Scientist: The binder covers a mostly helical patch of the target, bordered by strands and studded with arginines. The target is the HTH-type transcriptional regulator ZntR from Maritalea, or possibly one domain of it: MFIGELSKQTKLSIDTLRYYEKIGLIANVTRDRGGRRVYDESLIAWIEFVKVLKATGMPLKHMVDYAQLRQQGPQTTQDRMSILQDHFQHIQTQLAHLQTCHDLVEAKINTYAQALADGSNIPIGSCNAFTATNEEKTNEHSS

The starting design is a 63-residue minibinder: MTTRERAEELLRRYAPYLTPENRADAEEFLRELFEEGFDDEEIVAALEAFLEMLAKETGSPPQ

A model of the two together, with the target as the first chain:
């Protein structure tokens, strides 16, 4: 396929795809008899994996190192696995941080939900949120 | 300005931030954009984005 179709199927811009070829993330691109670049359909699966690595914060240089090792063949399996193991530890750190953020936001939501439930007897069309939201006054009574 | 004139202006603007190899890659990319038959705005936008990525390798791109 040509770069336009590859761009459509991977949802990456043509400039991004061409840059990936330049830096070695995309390799072994053939040319037709007219000298145009022809991209193999197997590149779609590879590019989707690269998108995962990028979305999870792998530095571009490390993605290029991984791609170059992959191109060398199965003797580099250990080195490629080591790159992914280091990145996986980084992902685990991100997940732990997101879990902390999730818990904090959930606690805030529950606080607001309780305040609204305490004021839920107030008709929605007849009062402003500030009039119905006596969260601090409710907390004063409960403390 | 024609699409080619706009593209040539971009190449001149980014030239101080490009190695000779990166300049050749950008010119090849521009040729491919015309060969693929992208519309004028796509050609200019794609070339500028490519030049910006190349310039980051060697320094700050122009404003």
């Amino acid at each position: 396929m040509f770069i336009g179709e590859l761009s459509k199927q991977t949802k990456l811009s043509i400039d991004t795809l061409r840059y990936y070829e330049k830096i070695g993330l995309i390799a072994n691109v053939t040319r037709d008899r007219g000298g145009r670049r022809v991209y193999d359909e197997s590149l779609i699966a590879w590019i989707e994996f690269v998108k995962v690595l990028k979305a999870t914060g792998m530095p571009l240089k490390h993605m290029v190192d991984y791609a170059q090792l992959r191109q060398q063949g199965p003797q580099t399996t250990q080195d490629r696995m080591s790159i992914l193991q280091d990145h996986f530890q980084h992902i685990q750190t991100q997940l732990a941080h997101l879990q902390t953020c999730h818990d904090l936001v959930e606690a805030k939501i529950n606080t607001y939900a309780q305040a609204l439930a305490d004021g839920s007897n107030i008709p929605i069309g007849s009062c402003n949120a500030f009039t119905a939201t006596n969260e601090e006054k409710t907390n004063e009574h409960s403390s | 300005m024609t699409t080619r004139e706009r593209a040539e202006e971009l190449l001149r603007r980014y030239a101080p931030y490009l190695t000779p190899e990166n300049r050749a890659d950008a010119e090849e990319f521009l040729r491919e954009l015309f060969e693929e038959g992208f519309d004028d705005e796509e050609i200019v936008a794609a070339l500028e984005a490519f030049l910006e990525m190349l310039a980051k390798e060697t320094g700050s791109p122009p404003q």

Colleague: Every structure here is computed, and every gain, loss or lack of change is an estimate rather than a measurement. Each design is compared with the parent, the best so far.

Scientist: What does Glu28Asp + Phe38Trp do to the binder?

Colleague: Predicted affinity falls. Glu28, in helix 2, forms salt bridges with the target's Arg18, Arg31 and Arg37, and the shorter aspartate misses Arg31. In the binder's loop, tryptophan keeps Phe38's contacts with target Gly4 and Ile14 but loses Ile3. Either mutation could be responsible.

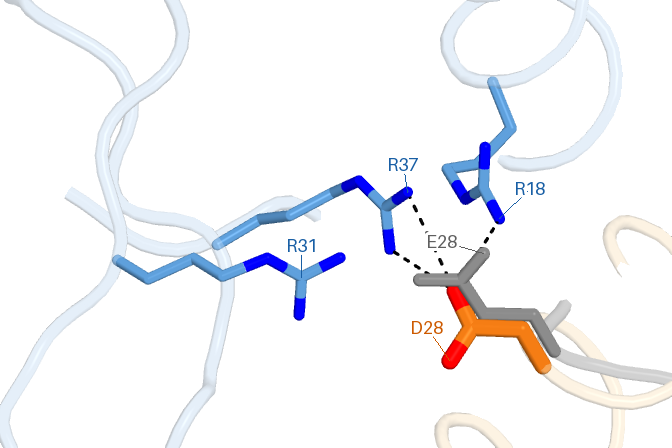
Glu28Asp near target Arg18, Arg31 and Arg37, with the old side chain gray, the new one orange and target residues blue. Throughout, dashed lines are the polar contacts of just the one model drawn; the discussion ignores those that don't recur across predictions.

Scientist: And Ala46Asp + Phe50Glu, both in helix 3?

Colleague: A large predicted loss, with no reliable placement of the binder. In the parent, Ala46 touches target Ile14, and Phe50 lies against Arg18 and Tyr19. Putting charges into these nonpolar contacts is probably costly, especially near the target's acidic Asp15.

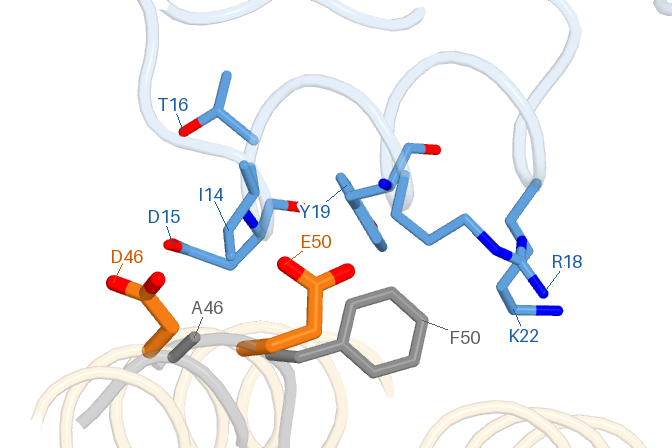
Ala46Asp + Phe50Glu overlaid on the parent's pose, near target Ile14, Asp15, Arg18 and Tyr19.

Scientist: What about Glu57Pro, further along that helix?

Colleague: Predicted affinity holds steady. Glu57 rests against target Tyr19 and hydrogen-bonds to it, while proline makes no lasting contact. That interaction seems dispensable.

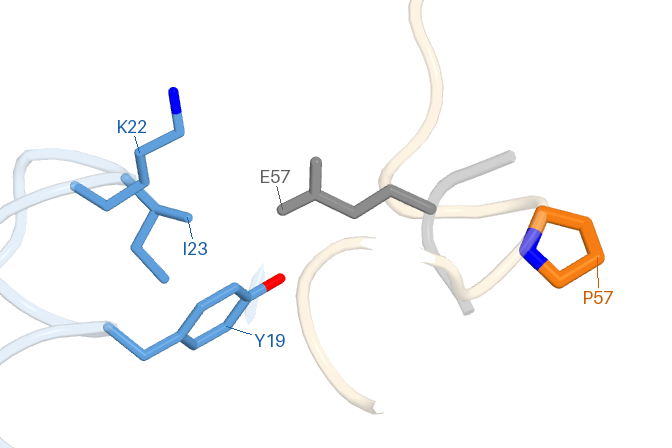
Glu57Pro beside target Tyr19, Lys22 and Ile23.

Scientist: How does Glu36Leu + Met53Leu fare?

Colleague: There is no appreciable predicted change. In helix 2, Leu36 gives up the salt bridge to the target's Arg36, only grazing it and Ile3. In helix 3, Leu53 keeps methionine's contact with target Tyr19 but leaves Asp15. Binder Glu57 also loses touch with Tyr19. The mutations could be harmless or could offset each other.

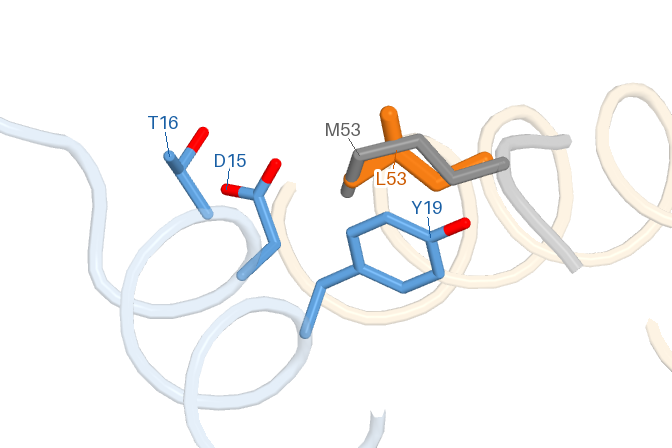
Met53Leu beside target Asp15, Thr16 and Tyr19.

Scientist: What happens with Phe50Ser?

Colleague: Predicted affinity falls sharply, and the binding arrangement becomes uncertain. Serine is small and polar, so it presumably cannot replace the ring's broad contact with target Arg18 and Tyr19.

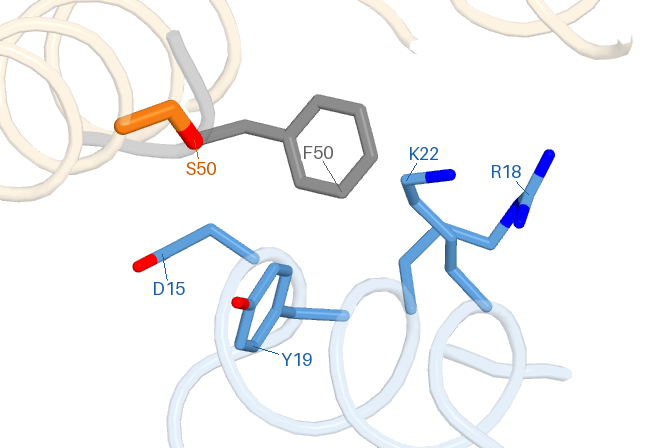
Phe50Ser overlaid on the parent's pose, near target Asp15, Arg18, Tyr19 and Lys22.

Scientist: And Leu33Trp, in helix 2?

Colleague: That brings a large predicted loss, without a dependable model of the complex. Leu33 sits against target Ile14, and the much bulkier tryptophan may crowd either that contact or the binder's own core.

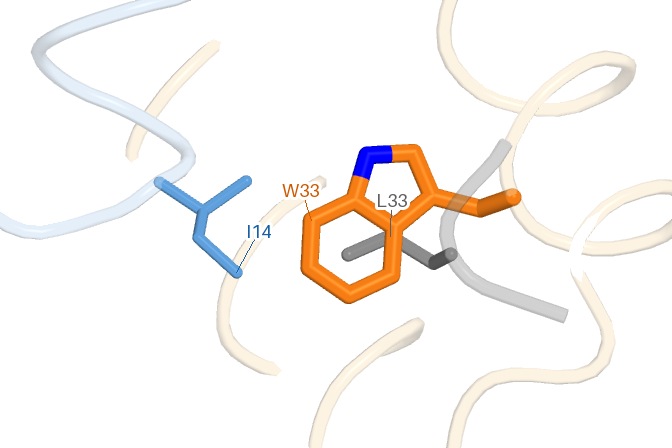
Leu33Trp beside target Ile14.

Scientist: What does Phe50Leu give?

Colleague: A predicted loss, though milder than with serine. Leucine still meets target Tyr19 but no longer Arg18. Being hydrophobic apparently does part of the job, while spanning both residues may take a flat ring.

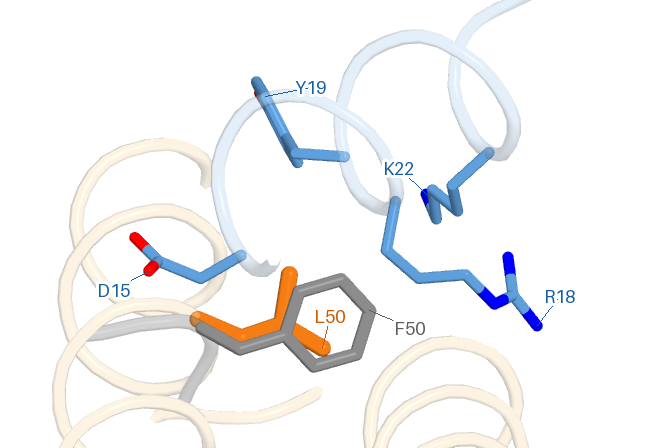
Phe50Leu near target Asp15, Arg18, Tyr19 and Lys22.

Scientist: What about Met53Leu alone?

Colleague: Predicted affinity rises, and this design becomes the parent. Leucine stays against target Tyr19 and drops methionine's contact with Asp15. A less flexible hydrophobic side chain, clear of that charge, may fit better. The result also suggests that Glu36Leu cancelled this benefit in the earlier pair.

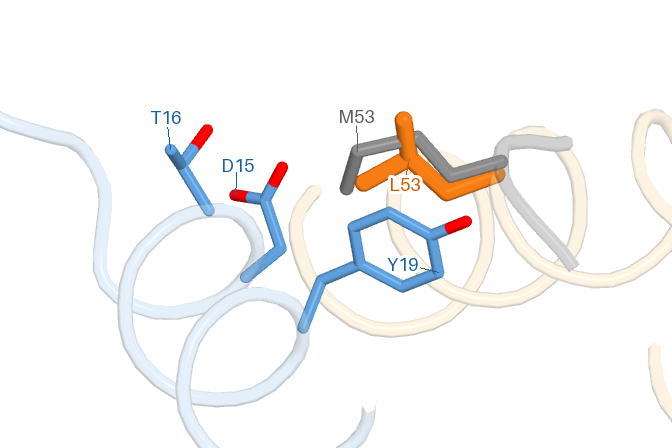
Met53Leu with target Asp15, Thr16 and Tyr19.

Scientist: On that parent, how does Leu33Ala + Glu36Leu do?

Colleague: Predicted affinity drops steeply, and the binder has no well-defined position. The pair shortens the side chain that meets target Ile14 and removes the glutamate that touches Ile3 and pairs with target Arg36. Glu36Leu was tolerated better earlier, which casts suspicion on Leu33Ala without isolating it.

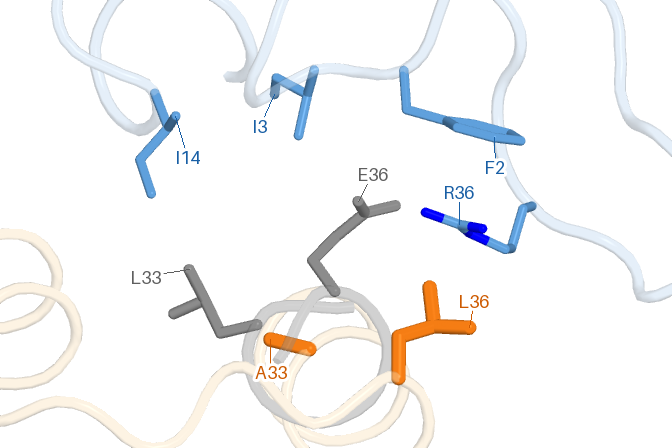
Leu33Ala + Glu36Leu overlaid on the parent's pose, near target Phe2, Ile3, Ile14 and Arg36.

Scientist: And Leu53Phe?

Colleague: It gives a predicted loss. The ring reaches target Thr16 as well as Tyr19, but binder Phe29 loses contact with Ile14, and binder Glu36 with Ile3. Extra bulk here may shift the binder at the expense of contacts elsewhere.

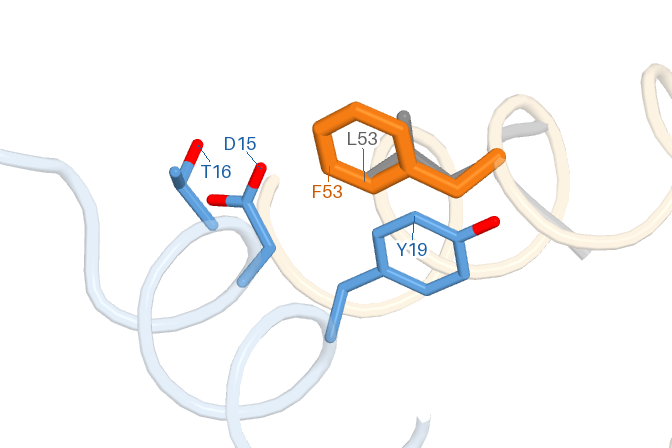
Leu53Phe beside target Asp15, Thr16 and Tyr19.

Scientist: What does Glu52Arg do in helix 3?

Colleague: The prediction is essentially unchanged. Neither side chain makes sustained contact with the target, which probably explains why reversing the charge matters so little.

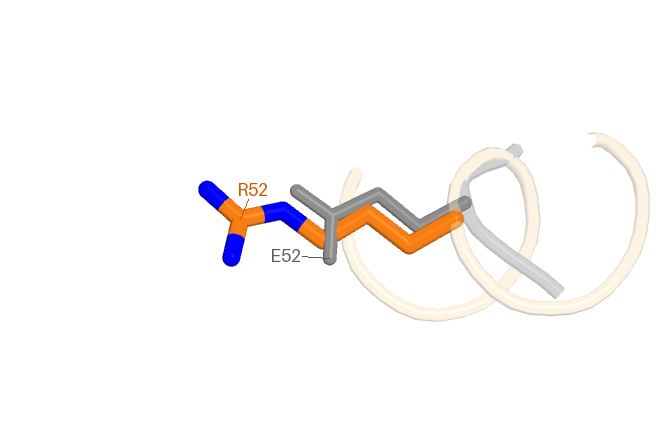
Glu52Arg, with no target residue close enough to be drawn.

Scientist: And Glu28Arg + Glu36Arg?

Colleague: The predicted loss is large, and no trustworthy arrangement emerges. In the parent, Glu28 pairs with the target's Arg18, Arg31 and Arg37, and Glu36 with the target's Arg36. Together the mutations likely turn attraction into repulsion, though their shares cannot be separated.

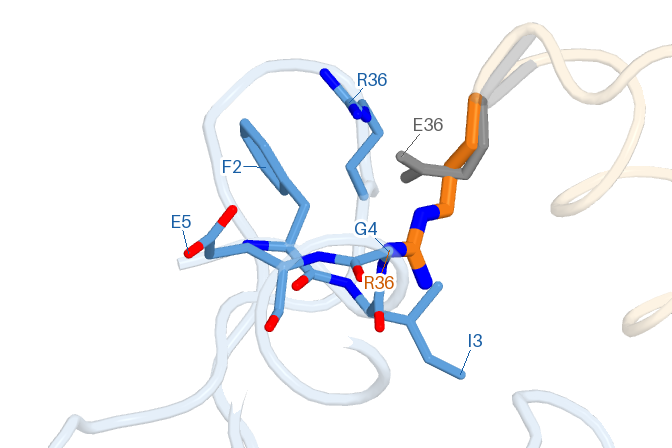
Glu36Arg overlaid on the parent's pose, near target Phe2, Ile3, Gly4, Glu5 and Arg36.

Scientist: How about Ala49Gly, in helix 3?

Colleague: A predicted gain, so the new parent carries it alongside Leu53. Alanine presses against target Asp15, whereas glycine scarcely brushes it. Glycine usually destabilizes a helix, but losing the methyl group may give the aspartate room. The contacts alone don't settle the reason.

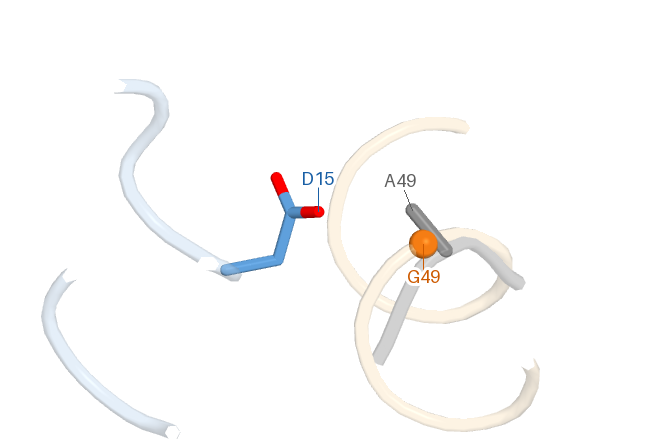
Ala49Gly beside target Asp15.

Scientist: What comes of Phe38His + Gly49Asn?

Colleague: Predicted affinity falls. The smaller, more polar histidine keeps target Ile14 but loses Ile3 and Gly4, while asparagine puts a side chain back against Asp15. Poorer hydrophobic coverage, crowding or both could account for it.

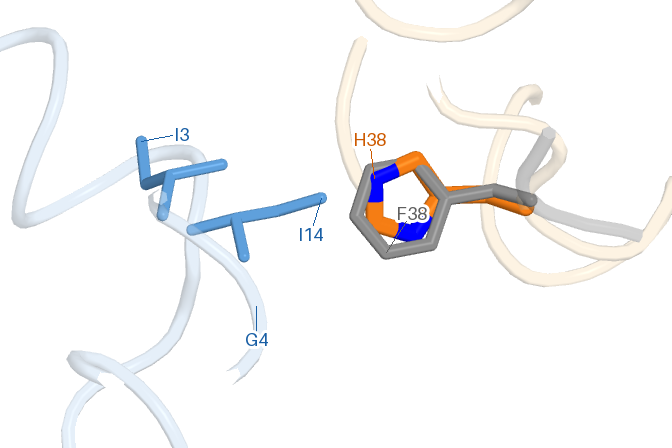
Phe38His near target Ile3, Gly4 and Ile14.

Scientist: And Phe50Tyr + Glu52Arg?

Colleague: Predicted affinity rises, and both mutations pass into the parent. Tyrosine keeps the ring against target Arg18 and Tyr19, reaches Asp15 and hydrogen-bonds to Arg18. Salt bridges rearrange too: binder Asp25 switches from target Lys22 to Arg18, Glu28 releases Arg18, and Glu57 picks up Lys22. Arg52 still has no stable target contact and was neutral alone on an earlier parent, so tyrosine is the likelier cause.

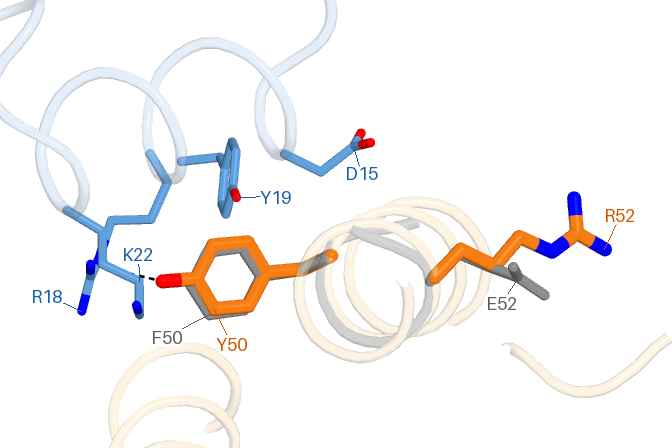
Phe50Tyr + Glu52Arg, shown with target Asp15, Arg18, Tyr19 and Lys22.

Scientist: What is the result of Phe38Glu + Leu53Tyr?

Colleague: A large predicted loss. Glu38 retains only target Ile14, leaving Ile3 and Gly4. Tyr53 touches Tyr19 and hydrogen-bonds to Thr16, but binder Tyr50 loses Asp15, Leu54 loses Tyr19, and Glu57 loses its bridge to Lys22. New contacts, from binder Asp25 to Lys22 and Glu36 to Phe2, apparently don't compensate. Both a charge on the hydrophobic patch and renewed bulk at binder position 53 may contribute.

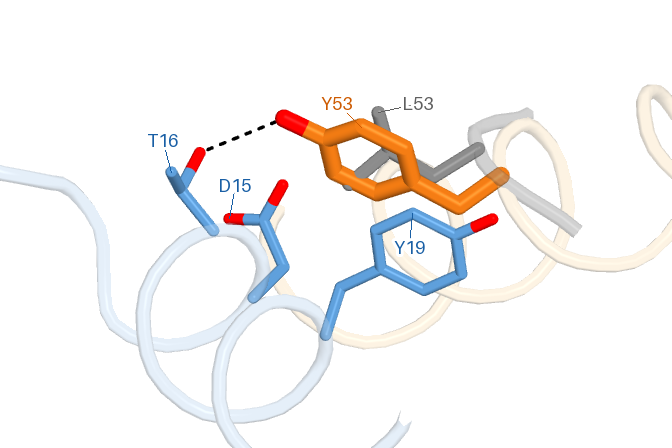
Leu53Tyr beside target Asp15, Thr16 and Tyr19.

Scientist: What about Phe29Thr, in helix 2?

Colleague: Predicted affinity falls a long way. Phe29 spans target Ile14, Asp15 and Arg18, while threonine meets only Arg18, with a hydrogen bond. Binder Glu32 loses its bridge to Arg18, and Glu36 loses target Ile3 and Arg36. Other contacts appear, including binder Leu33 with Ile14 and Glu21 with Lys22, but they seem a poor substitute for the ring.

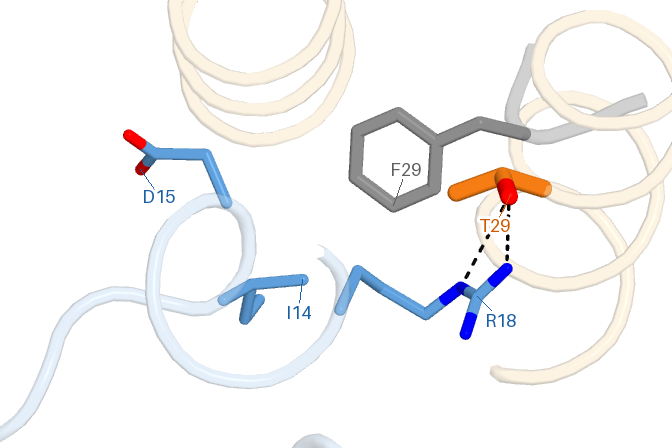
Phe29Thr near target Ile14, Asp15 and Arg18.

Scientist: And Phe29Tyr?

Colleague: This too is a large predicted loss. Tyrosine stays against target Asp15 and Arg18 and hydrogen-bonds to the backbone of Asp15, but loses Ile14. Threonine also loses that contact, so the site may need a wholly nonpolar ring that reaches the isoleucine.

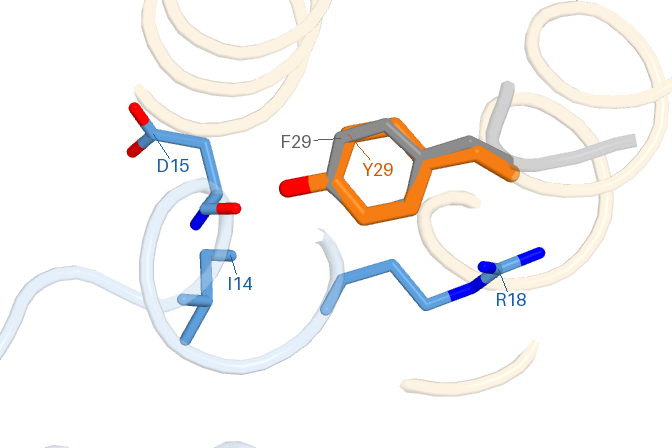
Phe29Tyr near target Ile14, Asp15 and Arg18.

Scientist: Which design is best overall?

Colleague: The one carrying Ala49Gly + Phe50Tyr + Glu52Arg + Met53Leu, with a confidently modelled interface and a large predicted gain over the start: MTTRERAEELLRRYAPYLTPENRADAEEFLRELFEEGFDDEEIVAALEGYLRLLAKETGSPPQ

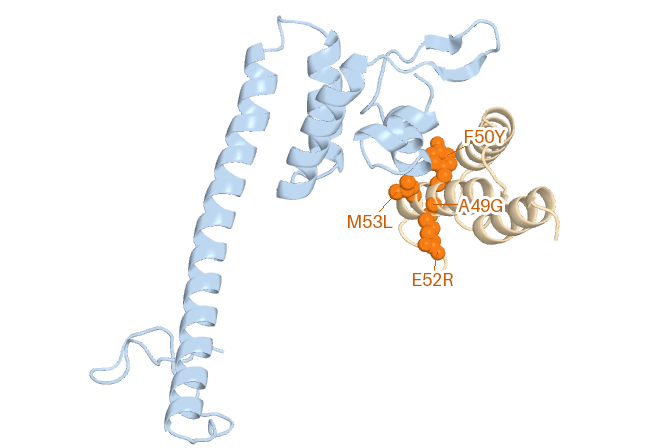
The whole final complex, with the target pale blue, the binder pale orange and side chains that differ from the start as orange spheres.

Scientist: So what does this target want from a binder?

Colleague: The predictions favor a hydrophobic center flanked by acidic side chains. On the binder, that means Phe29 across target Ile14, Asp15 and Arg18, and an aromatic at position 50, preferably tyrosine, against Arg18 and Tyr19. Leucine suits position 53, beside Tyr19, and glycine suits position 49, beside Asp15. Phe38 covers target Ile3, Gly4 and Ile14, though its replacements appear only in pairs. Leu33 is worth keeping, even without a steady target contact in the final model.

Around that center, binder Asp25, Glu28, Glu32 and Glu36 pair with the target's arginines, while positions 52 and 57 look tolerant. The predictions argue against reversing the charges at binder positions 28 and 36 together, shrinking the ring at 50, and adding bulk at 33 or 53. They also disfavor polar groups at 29, where a new hydrogen bond does not make up for the lost hydrophobic fit.